# Mutating a nanobody against a Staphylococcaceae enzyme

The starting design was a 121-residue nanobody (VHH) modelled against a pyridoxal phosphate-dependent enzyme from Staphylococcaceae. The target sequence may represent just one domain of that enzyme.

Target sequence: MNRYITRGIANNLPNILQHQLWQLVSEREQEQTKDNTLVDYFHIFQFNTHRNQLYIKHKQERPAYVKTQKANINQPININKVYIIREDDVDLSYYIMLLPNEY

Starting nanobody: QVQLQESGGGLVQAGGSLRLSCAASGTIRSLGRMGWYRQAPGKEREFVAAIAFVLIANYADSVKGRFTISRDNAKNTVYLQMNSLKPEDTAVYYCAVRELGSRSPNPFDYWGQGTQVTVSS

Structure prediction before any mutation:
């Protein structure tokens, strides 16, 4: 399945963090498929710093889901939220990672 | 509620060109798939072209090489450039859109009212 990023993501989100978000999406969708839960195609990632450690809060709304983990980097970033959205098209399914102001 | 407004239809001679536009407005998230369908009198509505948010396009065989779909995501607008028009292209052309991340089983969530294209021989 193809993965796309916007210019805003490419210019502002470190590659290590991009890879981590993709892994979180893959893990969550595997969990939802395994549990026969209706897959929410909309993933929300919020970034917070606590004691010089960057944390990622992964959220979905339908059904509600929240999981927080340490980011693979500790450097400050200038982004506090990222979306990953799955779109199923005719003959094509893909993901797009984008900033809220690009949504 | 998404509202779709098509424009650019009209009368043109065979071999001519038209450009259709469809602007989406209302309280919406970003649009995913946007596309065009057409319906000639006495015929079923048929697929013409569609374009994804990431700008990947697909076309009906009958229009490949003659029609080009494009979109401007900042304006929530989709375009259909129709070149080398033939009398068999005469139809009402409908804009259709799907919200990005929609889980609907339907390929499109909202439809326009249509714009007439008439190609004379």
């Amino acid at each position: 399945m193809n993965r796309y990023i916007t210019r805003g993501i490419a210019n502002n989100l470190p590659n290590i963090l991009q890879h981590q978000l993709w892994q979180l999406v893959s893990e969550r969708e595997q969990e939802q498929t395994k549990d026969n839960t209706l897959v929410d195609y909309f993933h929300i990632f919020q970034f917070n710093t606590h004691r010089n450690q960057l944390y990622i809060k992964h959220k979905q709304e339908r059904p509600a889901y929240v999981k927080t983990q340490k980011a693979n980097i500790n450097q400050p970033i200038n982004i506090n939220k990222v979306y990953i959205i799955r779109e199923d098209d005719v003959d094509l399914s893909y993901y797009i990672m984008l900033l809220p102001n690009e949504y | 509620q998404v509202q779709l407004q098509e424009s650019g239809g009209g009368l043109v001679q065979a071999g001519g060109s038209l450009r259709l536009s469809c602007a989406a407005s209302g309280t919406i998230r970003s649009l995913g798939r946007m596309g065009w369908y057409r319906q000639a009198p006495g015929k079923e509505r048929e697929f013409v072209a569609a374009i994804a948010f990431v700008l990947i396009a697909n076309y009906a065989d009958s229009v490949k090489g003659r029609f080009t779909i494009s979109r401007d995501n900042a304006k929530n607008t989709v375009y259909l450039q129709m070149n080398s028009l033939k009398p068999e292209d005469t139809a009402v052309y409908y804009c259709a859109v799907r919200e990005l991340g929609s889980r609907s089983p339907n390929p499109f969530d909202y439809w326009g009212q249509g714009t007439q294209v008439t190609v004379s021989s």

Residues are numbered sequentially along each chain, without an antibody numbering scheme. All three of the nanobody's binding loops reached the target. In CDR1, R29 and S30 lay against target Y103, while R33 formed a salt bridge with target D89 and a backbone hydrogen bond to target E87. In CDR2, A52, F53, V54 and I56 covered a hydrophobic patch of target strand residues: Y4, L92, Y94 and I96. From CDR3, L100 rested on target I85, E87 and Y103.

Every structure and binding effect here came from a prediction model, so each is a plausible estimate and none is a measurement. Each candidate was made from the working design, meaning the best one so far, and compared with it.

## 1. R103A

R103A was predicted to leave binding about the same and was not kept. This CDR3 arginine had only grazed target V39, D40, Y41 and R62. Alanine settled against target V39 and Y41, while binder R29 lost a hydrogen bond to target Y103. The gain and the loss may have offset each other.

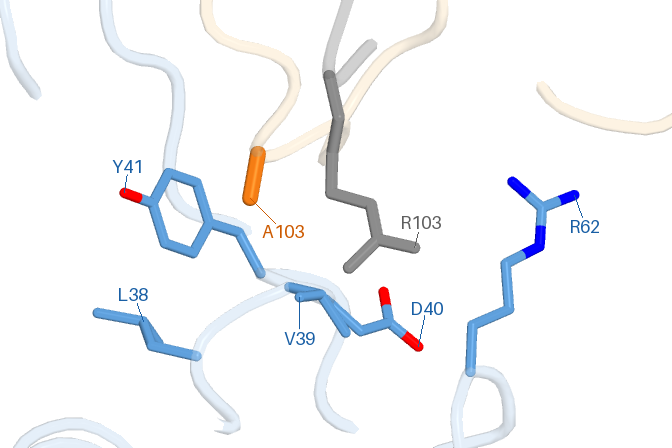
R103A beside target V39, D40, Y41 and R62, with the old side chain gray, the new one orange and target residues blue. The close-ups each come from a single predicted structure, whose polar contacts are dashed; the text goes by what most predictions agree on, which may be fewer bonds.

## 2. A52P+V54P+L100P

Together, A52P+V54P+L100P were predicted to impair binding severely. A52 had contacted target Y94, V54 target Y4 and Y94, and L100 the area around target I85. With the prolines, the nanobody could not be placed reliably. Proline restricts the backbone and lacks an amide hydrogen, so CDR2, CDR3 or both may have been distorted.

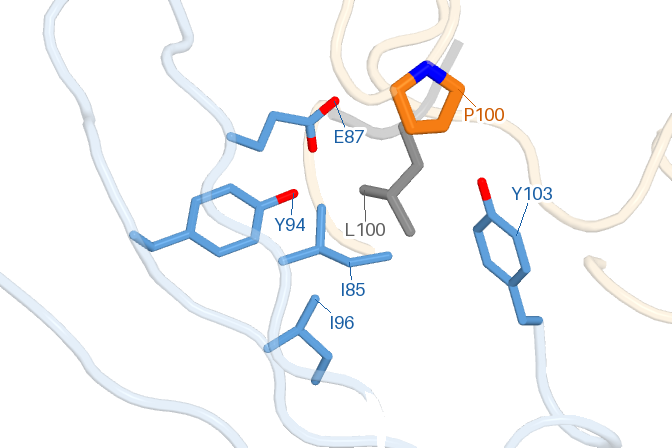
L100P laid onto the earlier design's pose, near target I85, E87 and Y103.

## 3. V54P

V54P alone was predicted to impair binding greatly. Valine had nestled against the rings of target Y4 and Y94, and its replacement left no trustworthy model of the complex. One proline was therefore enough to do serious harm, perhaps by changing the shape of CDR2. Whether the other two prolines were tolerable remained unknown.

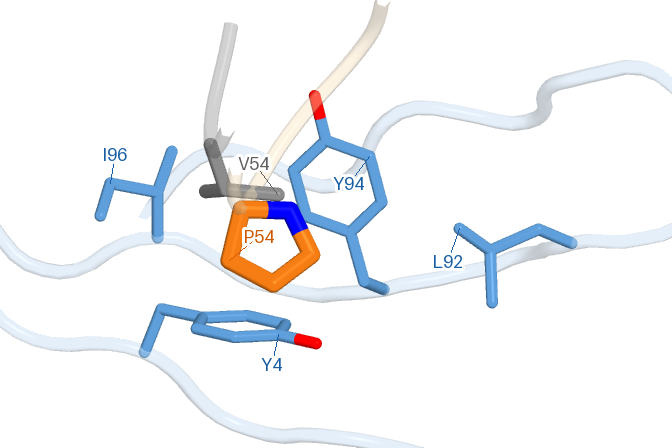
V54P superimposed on the earlier design's pose, with target Y4, L92, Y94 and I96.

## 4. G32I+A52S+F53L

The combination G32I+A52S+F53L was predicted to impair binding sharply. G32 had been just within reach of target E87. A52 had touched target Y94, and F53 had covered target I96 while making a backbone hydrogen bond to target Y94. The candidate's binding position was uncertain. Crowding at 32, added polarity at 52 and loss of the ring at 53 were all possible causes.

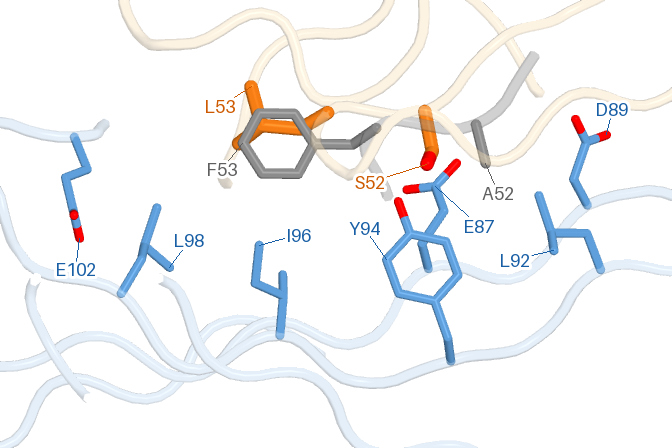
F53L and A52S near target L92, Y94, I96 and L98.

## 5. R33G

R33G was predicted to improve binding greatly, and this candidate became the working design. The salt bridge to target D89 and the backbone hydrogen bond to target E87 both disappeared, leaving glycine only brushing D89. In exchange, binder A50 and F108 closed onto target V90, and binder N58 hydrogen-bonded to that valine's backbone.

The long arginine may have held the nanobody away from this target loop. An exposed salt bridge often contributes little, because both charges must shed water to form it, so a closer fit nearby can be worth more.

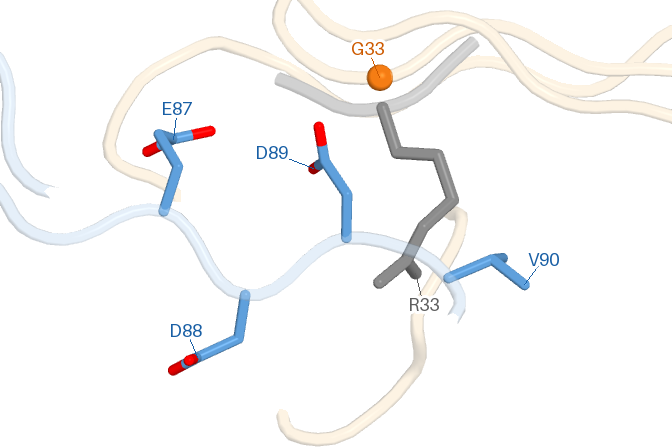
R33G facing target E87, D88, D89 and V90.

## 6. R98K

Added to the R33G design, R98K was predicted to impair binding. The CDR3 arginine had no consistent target contact, whereas lysine hydrogen-bonded to the backbone of target D88. Binder F53 gained a backbone bond to target Y94, and binder R103 traded a salt bridge with target D40 for contacts with target L38 and V39. That trade may have been costly, but the contacts did not clearly explain the decline.

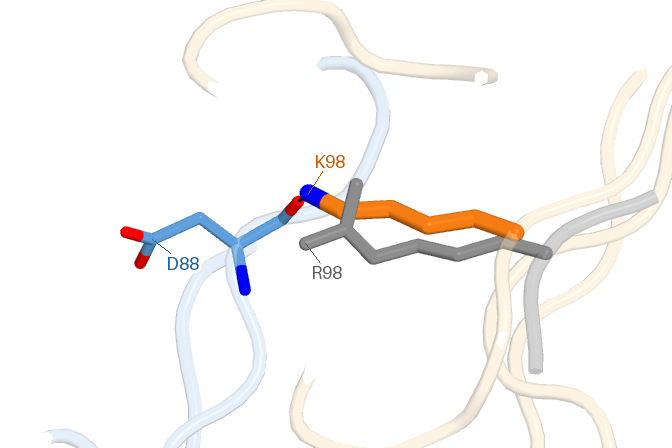
R98K next to target D88.

## 7. S30D+G33S+F53I

S30D+G33S+F53I was predicted to impair binding by a wide margin. Position 30 exchanged a hydrogen bond to the backbone of target E102 for bonds to target Y41 and Y103. S33 bonded to target E87 and D89. I53 made a backbone bond to target Y94, but lay against target E87 where phenylalanine had covered target I96.

The nanobody shifted, and despite other new contacts, its R29 came away from target Y103 and its F47 and A50 from target V90. The added hydrogen bonds apparently could not make up for the lost packing.

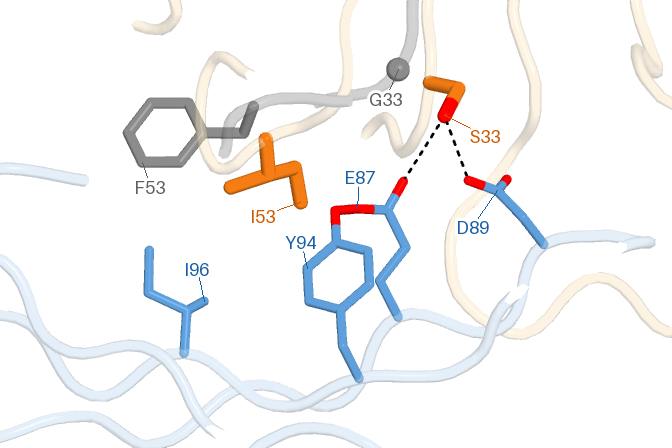
F53I and G33S with target E87, D89, Y94 and I96.

## 8. V54A+N58S+F108W

Combining V54A+N58S+F108W was predicted to impair binding heavily. A54 still touched target Y4 and Y94 and added a backbone hydrogen bond to the latter. W108 stayed on target V90, but S58 lost asparagine's bond to the V90 backbone. Thinner coverage of the tyrosines, the missing bond or tryptophan's bulk could each have contributed.

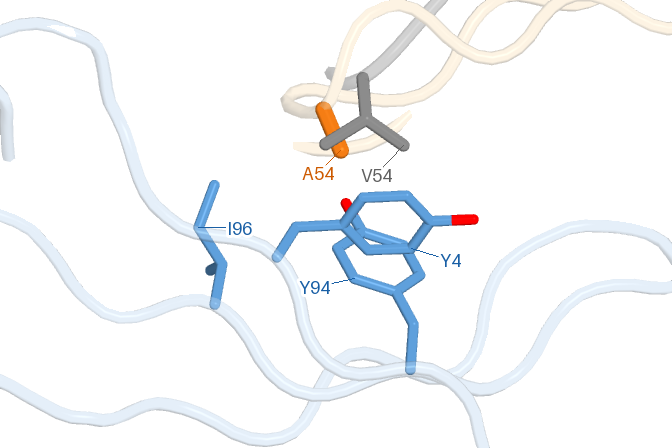
V54A against target Y4, Y94 and I96.

## 9. R29E+S102N+F108D

The mutations R29E+S102N+F108D were predicted to impair binding strongly. E29 remained against target Y103, and position 102 merely moved its glancing contact from target E87 to target R62. D108 lost phenylalanine's contact with target V90, and binder S30 lost its bond to target E102. Aspartate is a poor partner for valine, and two new negative charges probably suited this acidic target surface badly, although neither effect was isolated.

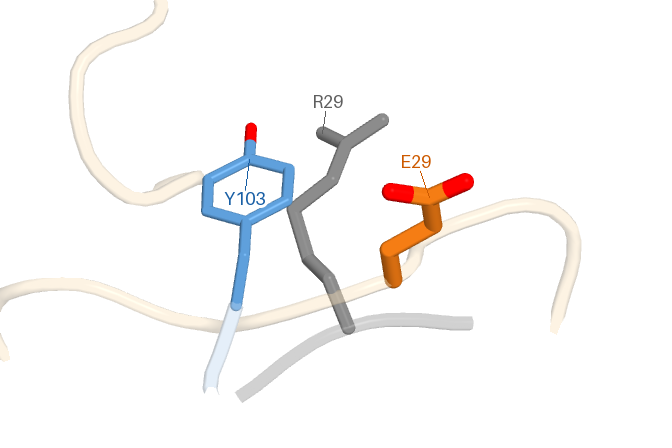
R29E alongside target Y103.

## 10. G33A+A50G+L100K

G33A+A50G+L100K was predicted to impair binding severely, and no dependable complex emerged. The mutations added a methyl group near target D89, removed the one with which A50 had met target V90, and put a charge where leucine had rested on target E87 and Y103. Lysine might seem a natural partner for glutamate, but leucine's branched, nonpolar shape may have mattered more.

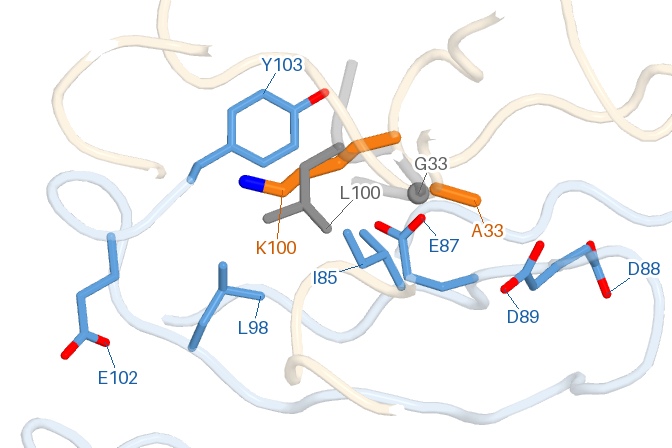
L100K and G33A among target I85, E87, D89 and Y103.

## 11. V54M+N58I+R103Q

As a set, V54M+N58I+R103Q was predicted to impair binding greatly. Beforehand, V54 had sat on target Y4 and Y94, N58 had bonded to the backbone of target V90, and R103 had paired with target D40, close to the like-charged target R62. The new arrangement was too uncertain to interpret. Methionine's length or the removal of the arginine's charge might have been responsible, but the mutations could not be judged separately.

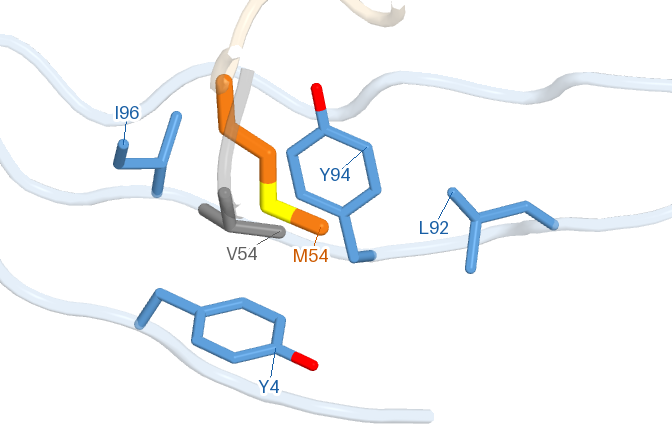
V54M near target Y4, L92, Y94 and I96.

## 12. I28S+V54I+R98K

I28S+V54I+R98K was predicted to improve binding, and all three mutations joined R33G in the working design. Positions 28 and 98, previously without stable contacts, now lightly touched target Y103 and D88, respectively. I54 kept valine's place on target Y4 and Y94.

Isoleucine preserves valine's branching next to the backbone and adds a carbon, so it may have filled this patch better. Because R98K had been unfavorable alone, the gain more plausibly came from its companions or from the combination.

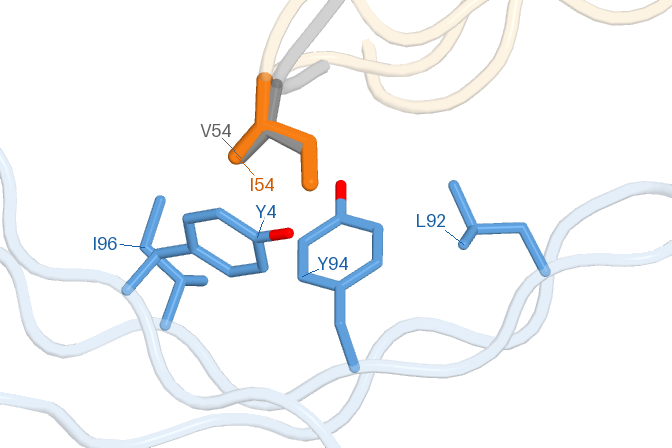
V54I against target Y4, L92, Y94 and I96.

## 13. L55M

Predicted binding was essentially unchanged by L55M, so leucine stayed. Neither side chain made a lasting contact with the target. Although its neighbors I54 and I56 belonged to the interface, position 55 seemed to gain nothing from exchanging one hydrophobic residue for another.

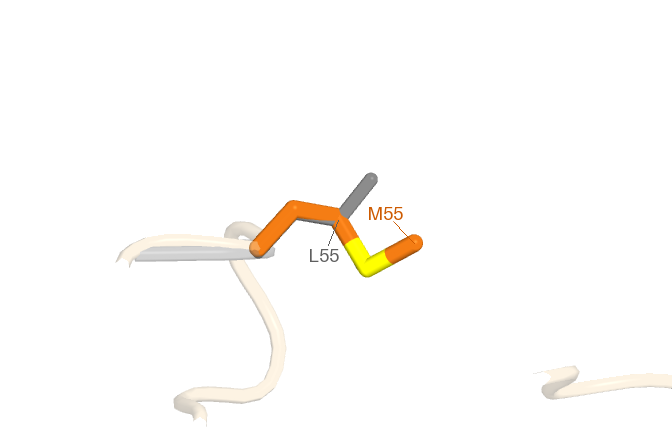
L55M, with no target residue near enough to be drawn.

## 14. P107K

The single mutation P107K was predicted to impair binding. The CDR3 proline had skimmed target V90, while lysine lay against target D89 and V90 and hydrogen-bonded to the D89 backbone. These added contacts did not explain the result. One possibility was that lysine's charge became partly buried without a salt bridge to compensate.

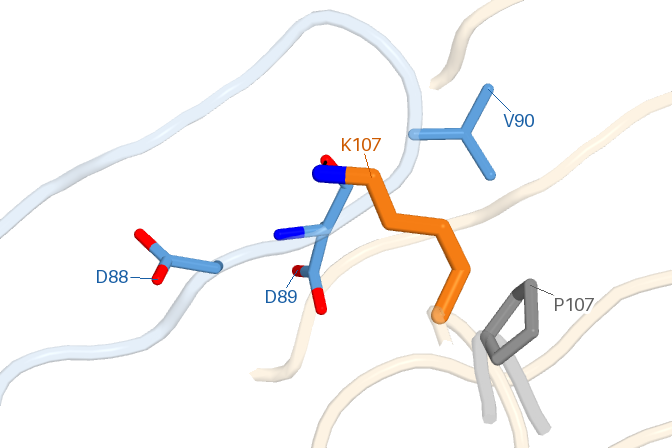
P107K beside target D88, D89 and V90.

## 15. F53N+I54T+L100M

F53N+I54T+L100M was predicted to impair binding drastically, leaving no credible placement for the nanobody. F53 had covered target I96, and I54 target Y4 and Y94, so making both polar probably weakened the hydrophobic center of the interface. The more flexible methionine may also have fitted target I85, E87 and Y103 less well than leucine.

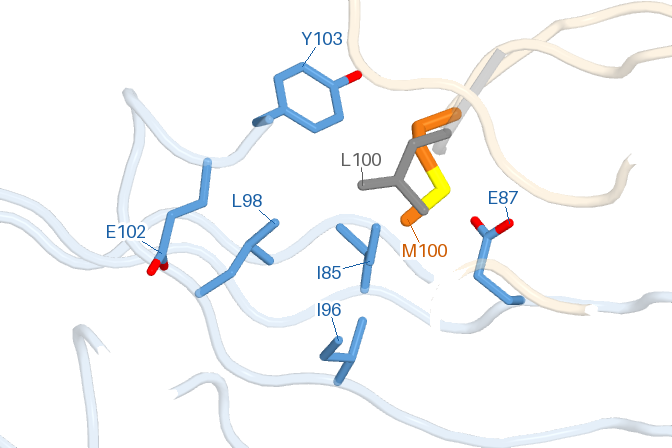
L100M overlaid on the earlier design's pose, near target I85, E87 and Y103.

## 16. N58I+G101N+P107L

Together, N58I+G101N+P107L were predicted to improve binding and were kept. I58 gave up the hydrogen bond to target V90 and only grazed target V90 and D91. N101 retained glycine's backbone bond to target E87, while its side chain reached target F42, I85 and Y103 and hydrogen-bonded to that tyrosine. L107 pressed against target D89 and V90, as lysine had, but without a charge. The new CDR3 contacts plausibly outweighed the lost bond, though no mutation could be credited individually.

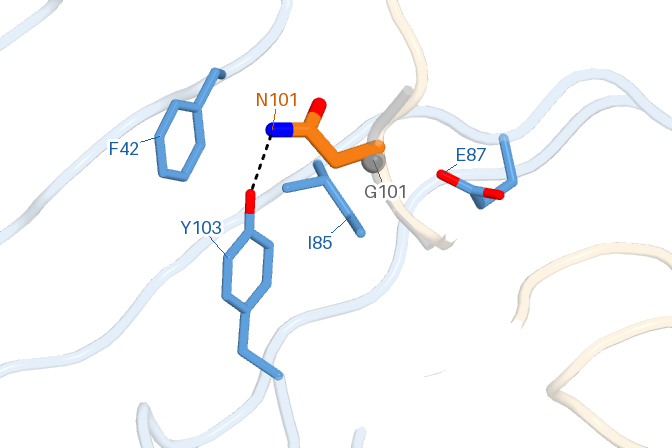
G101N with target F42, I85, E87 and Y103.

## The final design and what the predictions favor

The best design was candidate 16, carrying I28S+R33G+V54I+N58I+R98K+G101N+P107L. It was predicted to bind far better than the starting design, and its interface was modelled with confidence.

Final sequence: QVQLQESGGGLVQAGGSLRLSCAASGTSRSLGGMGWYRQAPGKEREFVAAIAFILIAIYADSVKGRFTISRDNAKNTVYLQMNSLKPEDTAVYYCAVKELNSRSPNLFDYWGQGTQVTVSS

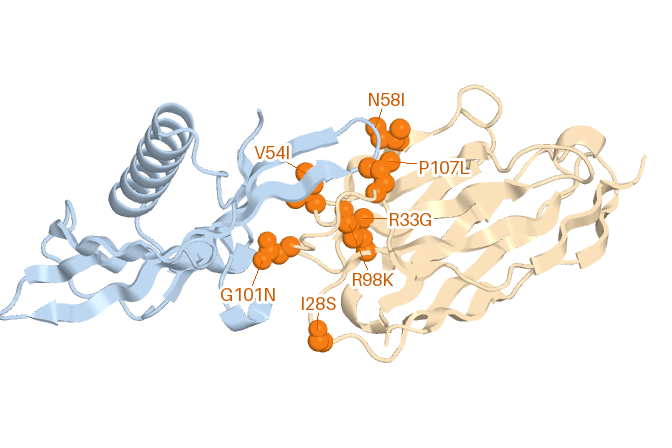
The final complex, with the target pale blue, the binder pale orange and side chains that differ from the start as orange spheres.

The predictions favored hydrophobic coverage of target Y4, L92, Y94 and I96 by CDR2, with small A52, aromatic F53, and branched I54 and I56. Around target V90 they favored a second nonpolar cluster of binder F47, A50, L107 and F108, with glycine at 33 apparently allowing a close approach.

Near the target's C-terminus, they favored a mixture of packing and hydrogen bonds. Binder L100 supplied nonpolar bulk, R29 and N101 bonded to target Y103, and S30 bonded to the backbone of target E102. Binder R103 added a salt bridge to target D40, although alanine had been tolerated there in the starting design.

The clearest things to avoid were proline at 54, arginine at 33 and lysine at 107. Combined mutations also argued, less directly, against polar residues on the CDR2 patch and against added acidic residues. Several candidates gained hydrogen bonds yet lost predicted binding, suggesting that polar contacts helped on this target only when the surrounding side chains also fitted well.